# Mutating an antibody Fv against YycN

The target was the putative N-acetyltransferase YycN from Streptomyces.

Target sequence: MMLSMKEAMRQELVRLRLMTEAEYAEYEPYVIADYAQRNVAAGTFTQGEAMERARTDFAKLLPQGASTADNYLHAVEDPSGERVGNLWYAIRRSAGNTTAFILNMEIFAEHQGRGFGRGLLHACAQDAAGHGARAVEIQILGSEDEKRSLFRSVGMLEKRIVMTWNLKDSGEVEGER

Starting Fv, numbered sequentially along each chain: VH: EVKLVESEGGLVQPGSSMKFSCTASGFSIIHYIMAWVRQVPGKGLEWVANIAAFVDKTDYLDSLKSRFIISRDNAKNILYLQMSSLKSEDTATYYCARVRSSGLMAYWGQGTTLTVSS VL: DIVMTQSQKFMSTSVGDRVSVTCKASQNVGNTVAWYQQKPGQSPKALIYSASTRVSGVPDRFTGSGSGTDFTLTINNVQSEDLAYFCQQYVNNKATFGGGTKLEIK

Predicted starting complex, target first:
Amino acid sequence: MMLSMKEAMRQELVRLRLMTEAEYAEYEPYVIADYAQRNVAAGTFTQGEAMERARTDFAKLLPQGASTADNYLHAVEDPSGERVGNLWYAIRRSAGNTTAFILNMEIFAEHQGRGFGRGLLHACAQDAAGHGARAVEIQILGSEDEKRSLFRSVGMLEKRIVMTWNLKDSGEVEGER
Amino acid sequence: EVKLVESEGGLVQPGSSMKFSCTASGFSIIHYIMAWVRQVPGKGLEWVANIAAFVDKTDYLDSLKSRFIISRDNAKNILYLQMSSLKSEDTATYYCARVRSSGLMAYWGQGTTLTVSS
Amino acid sequence: DIVMTQSQKFMSTSVGDRVSVTCKASQNVGNTVAWYQQKPGQSPKALIYSASTRVSGVPDRFTGSGSGTDFTLTINNVQSEDLAYFCQQYVNNKATFGGGTKLEIK
């Protein structure tokens, strides 16, 4: 742990800084491409449609880009000011409940294994609480099962699991296809 | 940990071309702004070019834009500088650097010397 | 293009002295100024960014100040290894360096 045991706050391992417009312009095509490929790997997009669907989804999520209300897009930095990752969450309000929904989080591979993932989740929770959030949520894809141990390590609980049974094609349409 | 190593320099004639590479270790170059900076003997530092984090957006010193090309191979973790139509004024030590969003060049290679002379 | 001017190319000083190295931008650059130290035969080493923020591990005898167009690096307790200093601005994804100031230690 980078901090002394007296300073036992995980969020001191990372700092959240809102992206500049220039940083967002570089981040956007990167995160759209990452989202497209993750959904191909999960089987929710075909390869041929992936980029178009990803762009369509992002246009709905960020209609004013980085300035979209209730969306907070951050460079994640270590205490020395080195960028170690990215965080994007949105504040969603319904019926007296305010939730921070993580739409993208990343600790760069070369910085993994140093507690930054857990530190990022704590920093996100603290930042979102400043916007009135009482819960932090993320949706993970079935193909991303390895991320569950990180989320459980900070006390997150599974809320919903969707299971799919892909049925065999009948194959009885003419041409066996 | 973070290390940047430029390829071997050389002596070339005016009008020639040369390509430098910079091998990065301890980090992935796709995640950071990378730069080339040069230093003319006995003079100061001169920024040459940047390539953006995540995408291949480039920026150049205006006087060099027509002759110099910055690029990278993210899979090999190598930054490049392609230089063409070399002139005696291009004689310098060339450094690769990793750049923070503030513009701070926090990590530098050891430098490699290009001499352009007849 | 933004020009960064270090008007003093050479400054004579002694070990233990306090020295101020100045840098002037041709137009307002806010606080987007960094300072570097360079020893002979070595690559530059970052000291200060954002005009006044020390890089982690840099001794507190190095102090940066200024904003807009006028910037100063103050070096307290000059050491025998203090040699050359460069300022740098970064605006619109382009950098410009000052010409440098070399300390001559007497």
């Amino acid at each position: 742990m980078m901090l002394s045991m007296k300073e036992a706050m995980r969020q001191e391992l990372v700092r959240l800084r809102l992206m500049t417009e220039a940083e967002y312009a570089e981040y956007e095509p990167y995160v759209i491409a990452d989202y497209a490929q993750r959904n191909v790997a999960a089987g929710t997009f075909t390869q041929g449609e992936a980029m178009e669907r990803a762009r369509t989804d992002f246009a709905k999520l960020l209609p004013q880009g980085a300035s979209t209300a209730d969306n907070y897009l951050h460079a994640v930095e270590d205490p020395s000011g080195e960028r170690v990752g990215n965080l994007w969450y949105a504040i969603r309000r319904s019926a007296g409940n305010t939730t921070a929904f993580i739409l993208n989080m990343e600790i760069f591979a070369e910085h993994q294994g140093r507690g930054f993932g857990r530190g990022l989740l704590h920093a996100c929770a603290q930042d979102a609480a400043g916007h009135g959030a009482r819960a932090v949520e993320i949706q993970i894809l079935g193909s991303e099962d390895e991320k569950r141990s990180l989320f459980r390590s900070v006390g997150m609980l599974e809320k919903r699991i969707v299971m799919t049974w892909n049925l065999k094609d009948s194959g009885e349409v003419e041409g066996e296809r | 940990e973070v290390k940047l190593v430029e390829s071997e320099g050389g002596l070339v004639q005016p009008g020639s071309s040369m390509k430098f590479s910079c091998t990065a270790s301890g980090f992935s170059i796709i995640h950071y702004i990378m730069a080339w900076v040069r230093q003319v003997p006995g003079k100061g530092l001169e920024w040459v070019a940047n390539i953006a984090a995540f995408v291949d957006k480039t920026d150049y010193l205006d006087s060099l834009k027509s002759r110099f090309i910055i690029s990278r191979d993210n899979a090999k973790n190598i930054l490049y500088l392609q230089m063409s139509s070399l002139k005696s004024e291009d004689t310098a030590t060339y450094y690769c650097a990793r750049v923070r969003s503030s513009g701070l060049m926090a990590y530098w290679g050891q430098g490699t010397t290009l001499t352009v002379s007849s | 293009d933004i020009v960064m001017t270090q008007s003093q190319k050479f400054m004579s000083t002694s070990v233990g002295d306090r020295v101020s190295v100045t840098c002037k931008a041709s137009q307002n650059v806010g606080n987007t100024v960094a300072w570097y130290q360079q020893k002979p035969g070595q690559s530059p080493k970052a000291l200060i960014y954002s005009a006044s923020t020390r890089v982690s591990g840099v001794p507190d005898r190095f102090t940066g100040s200024g904003s807009g167009t006028d910037f100063t690096l103050t070096i307290n307790n000059v050491q025998s290894e203090d040699l050359a200093y460069f300022c740098q601005q970064y605006v619109n994804n382009k950098a410009t360096f000052g010409g440098g100031t070399k300390l001559e230690i007497k």

Every structure here was modelled and every binding outcome predicted, with nothing measured.

## Trial 1: VH Phe27 to lysine

Lysine in place of VH Phe27, in CDR-H1, was predicted to be strongly deleterious relative to the starting design. The phenylalanine had rested against the target's Glu110, and with lysine the complex could not be modelled reliably. A positive charge near a glutamate might have looked attractive, but the ring probably supplied packing, or support for the loop, that a flexible chain could not.

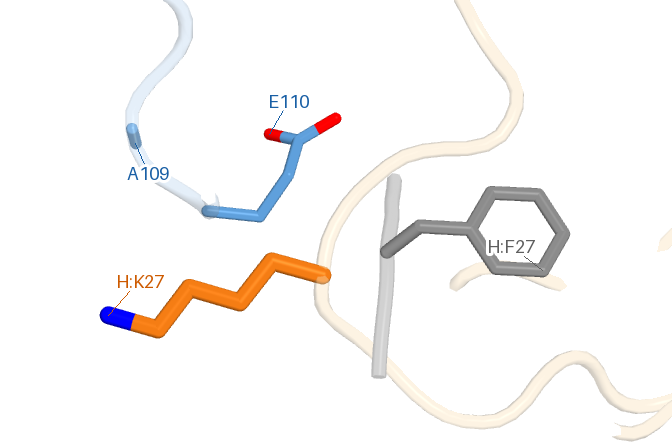
Lysine in place of VH Phe27, with the old side chain gray, the new one orange, and the target's Ala109 and Glu110 blue. Here and below, any dashes link polar atoms that lie close in one sampled model; the text counts only contacts that most of the models share.

## Trial 2: VH Tyr107 to asparagine

The calculation heavily disfavored asparagine in place of VH Tyr107, in CDR-H3. The tyrosine had only grazed the target's Glu82, yet the variant had no dependable binding geometry. So faint a contact did not explain so large a loss; perhaps the ring mattered within the antibody itself.

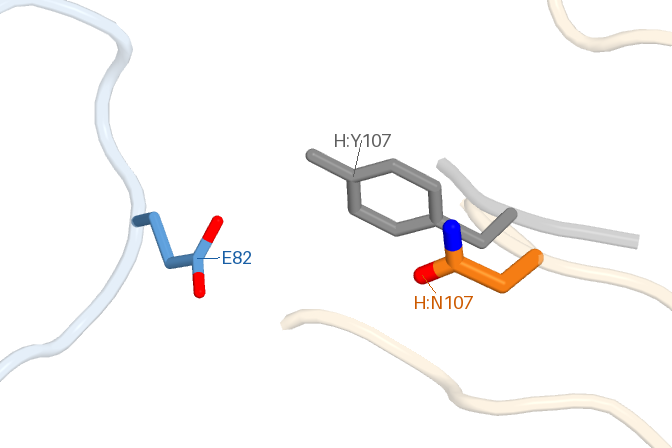
Asparagine in place of VH Tyr107, with the target's Glu82.

## Trial 3: VH Ser28 to glycine

Glycine in place of VH Ser28, in CDR-H1, was predicted to destabilize the complex. Serine had hydrogen-bonded through its backbone to the target's Glu110. Glycine could in principle do the same, but the variant's placement was uncertain. Its extra flexibility may have loosened the loop that presented the bond.

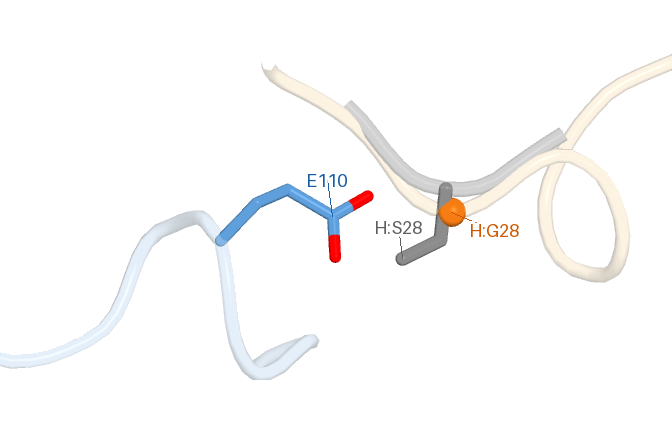
Glycine in place of VH Ser28, with the target's Glu110.

## Trial 4: VH Arg100 to leucine

Leucine in place of VH Arg100, in CDR-H3, was strongly disfavored by the calculation, leaving the starting Fv as the best design so far. Arginine had gripped a target loop, hydrogen-bonding to the backbone of Ser80 while lying against Glu82 and forming a salt bridge with it. Leucine offered neither a charge nor a side-chain donor, which probably explained why no convincing complex emerged.

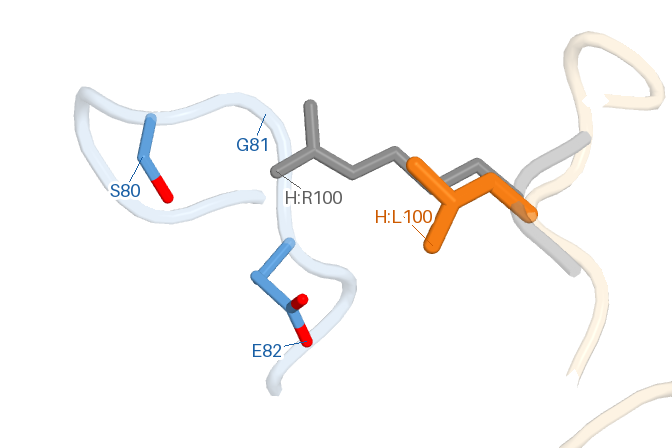
Leucine in place of VH Arg100, with the target's Ser80, Gly81 and Glu82.

## Trial 5: VH Arg98 to lysine

Lysine in place of VH Arg98, in CDR-H3, was predicted to be beneficial and entered the best design so far. Both residues formed a salt bridge with the target's Glu82. The difference appeared at VH Tyr32, which now hydrogen-bonded to that glutamate and packed against it. The smaller charged tip of lysine may have preserved the pairing while giving the tyrosine room.

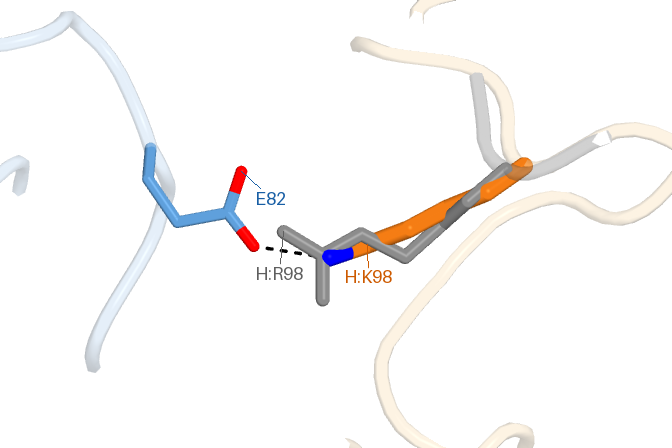
Lysine in place of VH Arg98, with the target's Glu82.

## Trial 6: VH Ser28 to tyrosine

Tyrosine in place of VH Ser28 was predicted to stabilize the complex, and it was carried forward with VH Lys98. The backbone hydrogen bond to the target's Glu110 survived, and the new ring settled against Ala109 and Glu110. VH Tyr32 also gained contact with the target's Phe108. The benefit plausibly came from covering more of this target loop without giving up the existing bond.

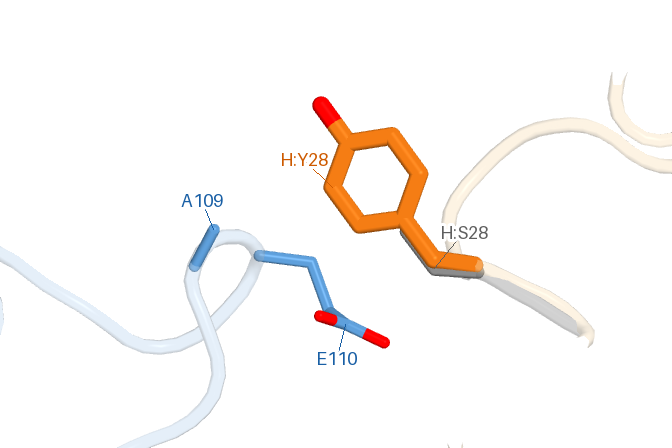
Tyrosine in place of VH Ser28, with the target's Ala109 and Glu110.

## Trial 7: VH Phe54 to tryptophan

With tryptophan in place of VH Phe54, in CDR-H2, the complex was predicted to be greatly destabilized relative to the best design so far. Phenylalanine had nestled among the target's Glu26, Tyr30, Arg83 and Phe108. The variant could not be positioned with confidence, suggesting that the larger ring system did not fit that space.

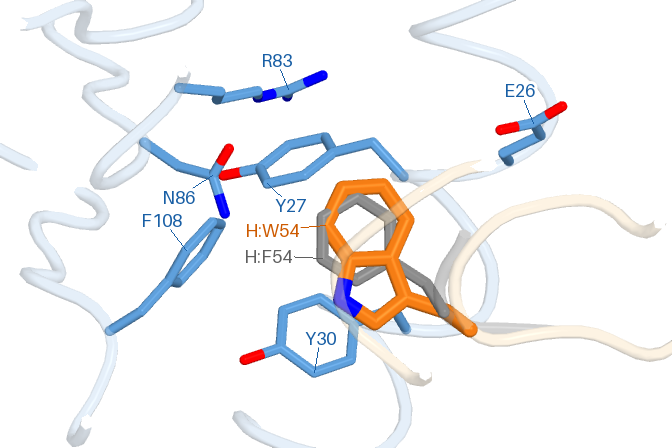
Tryptophan in place of VH Phe54, with target residues including Glu26, Tyr30, Arg83 and Phe108.

## Trial 8: VH Val55 to isoleucine

Isoleucine in place of VH Val55, in CDR-H2, was predicted to be roughly neutral, so valine stayed. Either side chain leaned on Glu26 and Pro29 in a target helix. The extra carbon reached no new partner, and the spot seemed to accept both branched hydrophobic residues about equally.

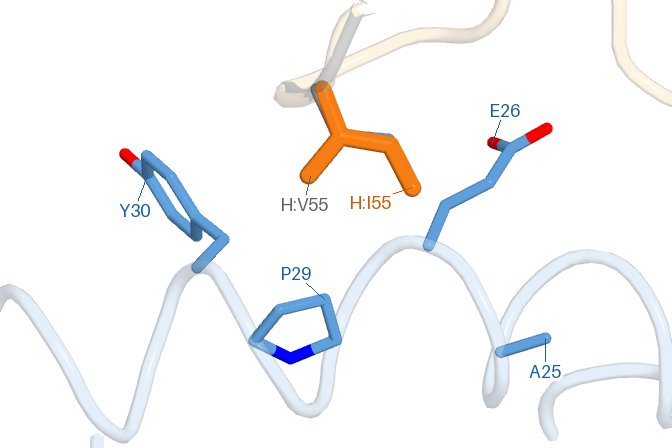
Isoleucine in place of VH Val55, with the target's Ala25, Glu26, Pro29 and Tyr30.

## Trial 9: VH Phe54 to valine

The calculation strongly disfavored valine in place of VH Phe54. Without the ring that had met the target's Glu26, Tyr30, Arg83 and Phe108, it found no trustworthy arrangement. Valine was probably too short to span those residues. Together with the tryptophan result, this suggested that size and shape mattered beyond hydrophobicity alone.

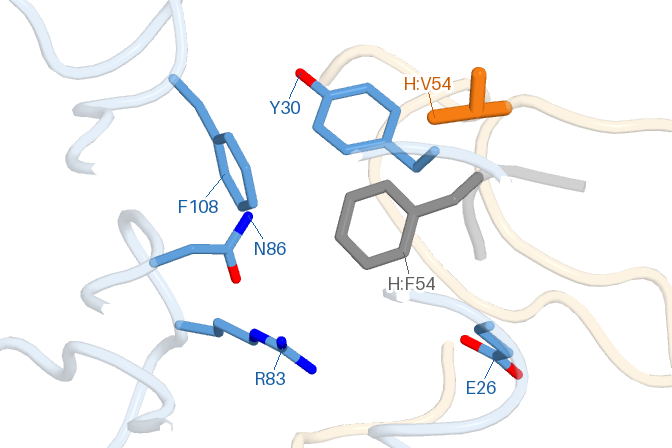
Valine in place of VH Phe54, with the target's Glu26, Tyr30, Arg83, Asn86 and Phe108.

## Trial 10: VH Tyr32 to aspartate

Aspartate in place of VH Tyr32, in CDR-H1, was predicted to be highly deleterious. Tyrosine had packed against the target's Glu82, Arg83 and Phe108, and hydrogen-bonded to Glu82, His111 and the Arg83 backbone. The variant's binding mode was unresolved. Aspartate likely lacked the reach for that network and may also have repelled Glu82.

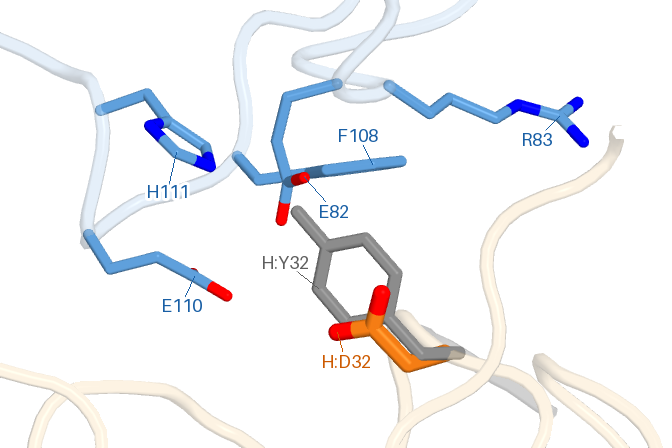
Aspartate in place of VH Tyr32, with the target's Glu82, Arg83, Phe108, Glu110 and His111.

## Trial 11: VH Ser101 to aspartate

Aspartate in place of VH Ser101, in CDR-H3, was disfavored by the calculation. Serine had hydrogen-bonded to the target's Arg17, whereas aspartate formed salt bridges with Arg17 and Arg83. However, it also sat close to the target's Glu23 and Glu77, and VH Arg100 lost its salt bridge to the target's Glu82. Repulsion and that lost pairing apparently outweighed the new attractions.

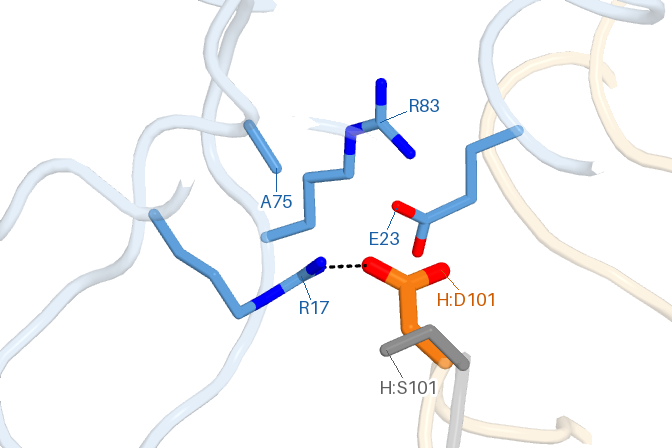
Aspartate in place of VH Ser101, with the target's Arg17, Glu23, Ala75 and Arg83.

## Trial 12: VH Lys98 to threonine

Threonine in place of VH Lys98 was predicted to destabilize the complex severely, and lysine remained. Like arginine before it, lysine had made a salt bridge with the target's Glu82. Short, uncharged threonine yielded no reliable model, which pointed to a need for a long, positive side chain here.

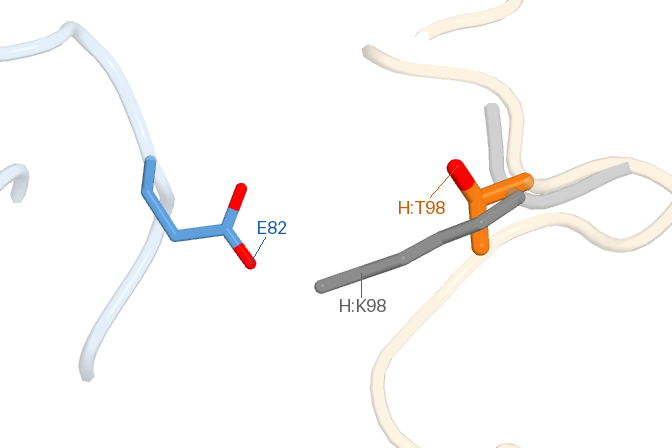
Threonine in place of VH Lys98, overlaid on the earlier design's pose, with the target's Glu82.

## Trial 13: VH Phe54 to tyrosine

Tyrosine in place of VH Phe54 was predicted to be deleterious. It kept the packing against the target's Glu26 and Tyr30 and added a hydrogen bond to Asn86, but no longer lay against Arg83 or Phe108. Although VH Ile30 gained contact with the target's Tyr30, VH His31 lost its hydrogen bond to the target's Glu110, and VH Tyr32 its packing against Glu82. Accommodating the hydroxyl seemed to cost more than the new bond repaid.

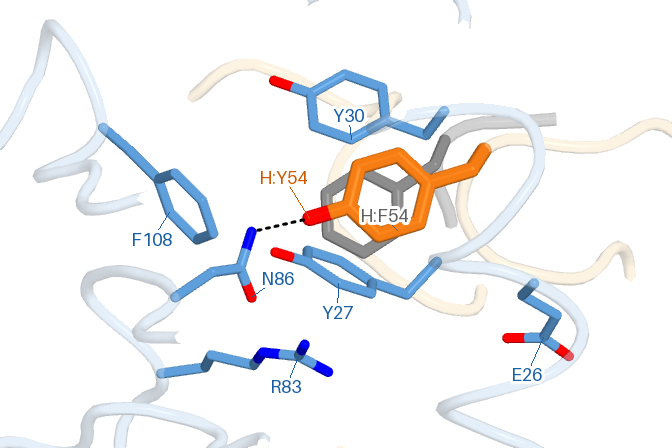
Tyrosine in place of VH Phe54, with target residues including Glu26, Tyr30, Arg83, Asn86 and Phe108.

## Trial 14: VH His31 to proline

Proline in place of VH His31, in CDR-H1, was heavily disfavored by the calculation. Histidine had rested on the target's Phe108 and hydrogen-bonded to Glu110, while the variant's position on the target was left in doubt. Proline had no side-chain group for that bond, and its constrained backbone may also have distorted the loop.

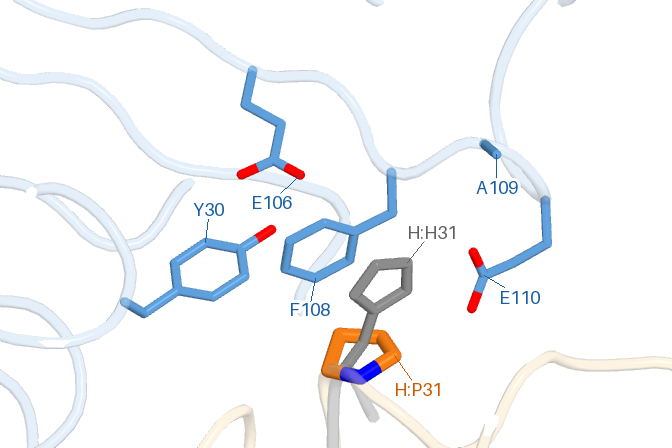
Proline in place of VH His31, overlaid on the earlier design's pose, with target residues including Phe108 and Glu110.

## Trial 15: VH Ser101 to alanine

For alanine in place of VH Ser101, the prediction was essentially neutral, and serine was retained. The hydrogen bond to the target's Arg17 gave way to glancing contact with Arg17 and Glu23, and VH Tyr32 lost its packing against the target's Phe108. The hydroxyl thus appeared dispensable: a small, uncharged residue sufficed where aspartate had been disfavored.

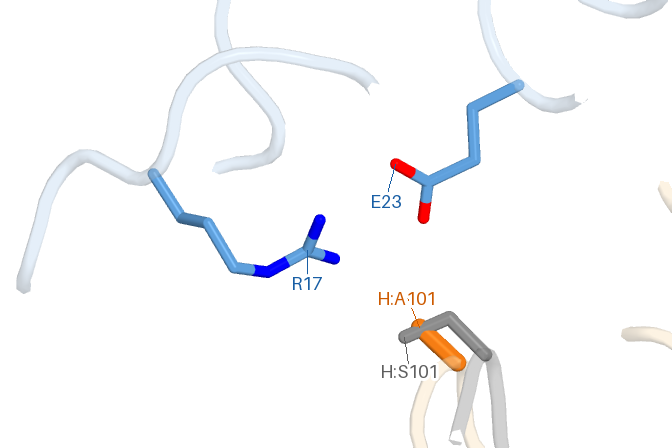
Alanine in place of VH Ser101, with the target's Arg17 and Glu23.

## Trial 16: VL Asn93 to arginine

Arginine in place of VL Asn93, in CDR-L3, was favored by the calculation and joined the best design so far. Asparagine had made no lasting contact with the target, but arginine formed a salt bridge with Glu26 on its helix. The framework residue VL Tyr49 also gained a hydrogen bond to the backbone of the target's Ser80. Length and positive charge together probably let arginine engage an acid beyond asparagine's reach.

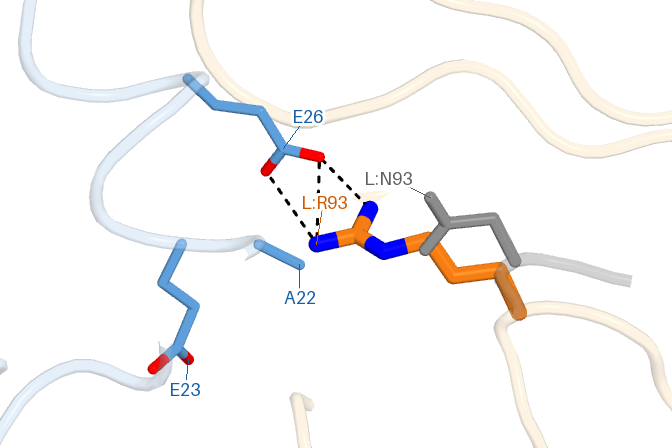
Arginine in place of VL Asn93, with the target's Ala22, Glu23 and Glu26.

## Trial 17: VH Tyr32 to leucine

Leucine in place of VH Tyr32 was predicted to be strongly deleterious and was not kept. Tyrosine had lain against the target's Glu82, Arg83 and Phe108, with hydrogen bonds to His111 and the Arg83 backbone. Leucine held no persistent contact, and VH Arg100 lost its salt bridge to the target's Glu82. With both aspartate and leucine disfavored, the position seemed to need tyrosine's ring, its hydroxyl, or both.

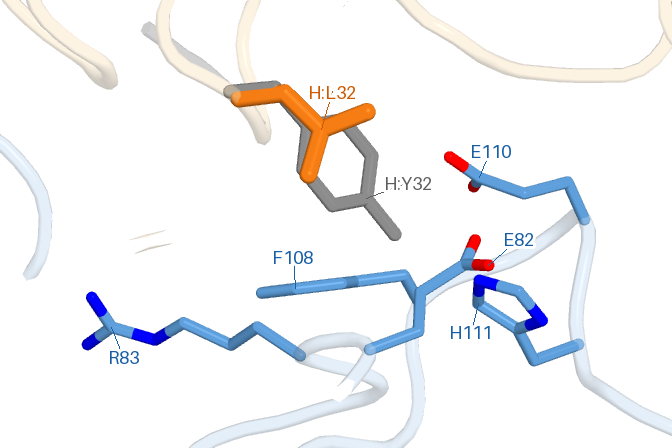
Leucine in place of VH Tyr32, with the target's Glu82, Arg83, Phe108, Glu110 and His111.

## The resulting design and the target's preferences

The best design overall carried three mutations: tyrosine in place of VH Ser28, lysine in place of VH Arg98, and arginine in place of VL Asn93. The calculation strongly favored it over the starting Fv, and its interface was modelled with confidence.

Final sequence: VH: EVKLVESEGGLVQPGSSMKFSCTASGFYIIHYIMAWVRQVPGKGLEWVANIAAFVDKTDYLDSLKSRFIISRDNAKNILYLQMSSLKSEDTATYYCAKVRSSGLMAYWGQGTTLTVSS VL: DIVMTQSQKFMSTSVGDRVSVTCKASQNVGNTVAWYQQKPGQSPKALIYSASTRVSGVPDRFTGSGSGTDFTLTINNVQSEDLAYFCQQYVNRKATFGGGTKLEIK

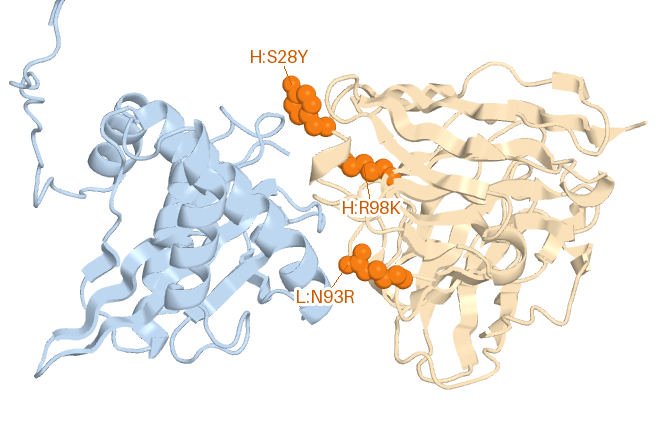
The whole final complex, with the target pale blue, the binder pale orange, and side chains that differ from the start as orange spheres.

So what did YycN want from a binder? The predictions favored long, positive side chains facing its glutamates: VH Lys98 and VH Arg100 at Glu82, and VL Arg93 at Glu26. Placement mattered as well as charge, since lysine was preferred to arginine at VH position 98 but strongly disfavored in place of VH Phe27.

They also favored well-fitted rings. VH Tyr28 and VH His31 covered the target loop from Phe108 to Glu110, VH Tyr32 linked that loop to the target's Glu82 and Arg83, and VH Phe54 sat between the helix and these loops, where it outperformed larger, smaller and more polar replacements. There was more latitude at VH position 55, which accepted valine or isoleucine, and at VH position 101, which accepted serine or alanine.

Finally, the predictions argued against glycine at VH position 28, proline at 31, aspartate at 32 or 101, and uncharged replacements at 98 or 100. They favored keeping VH Tyr107 despite its slight contact, and adding new interactions where the existing salt bridges and aromatic packing could stay intact.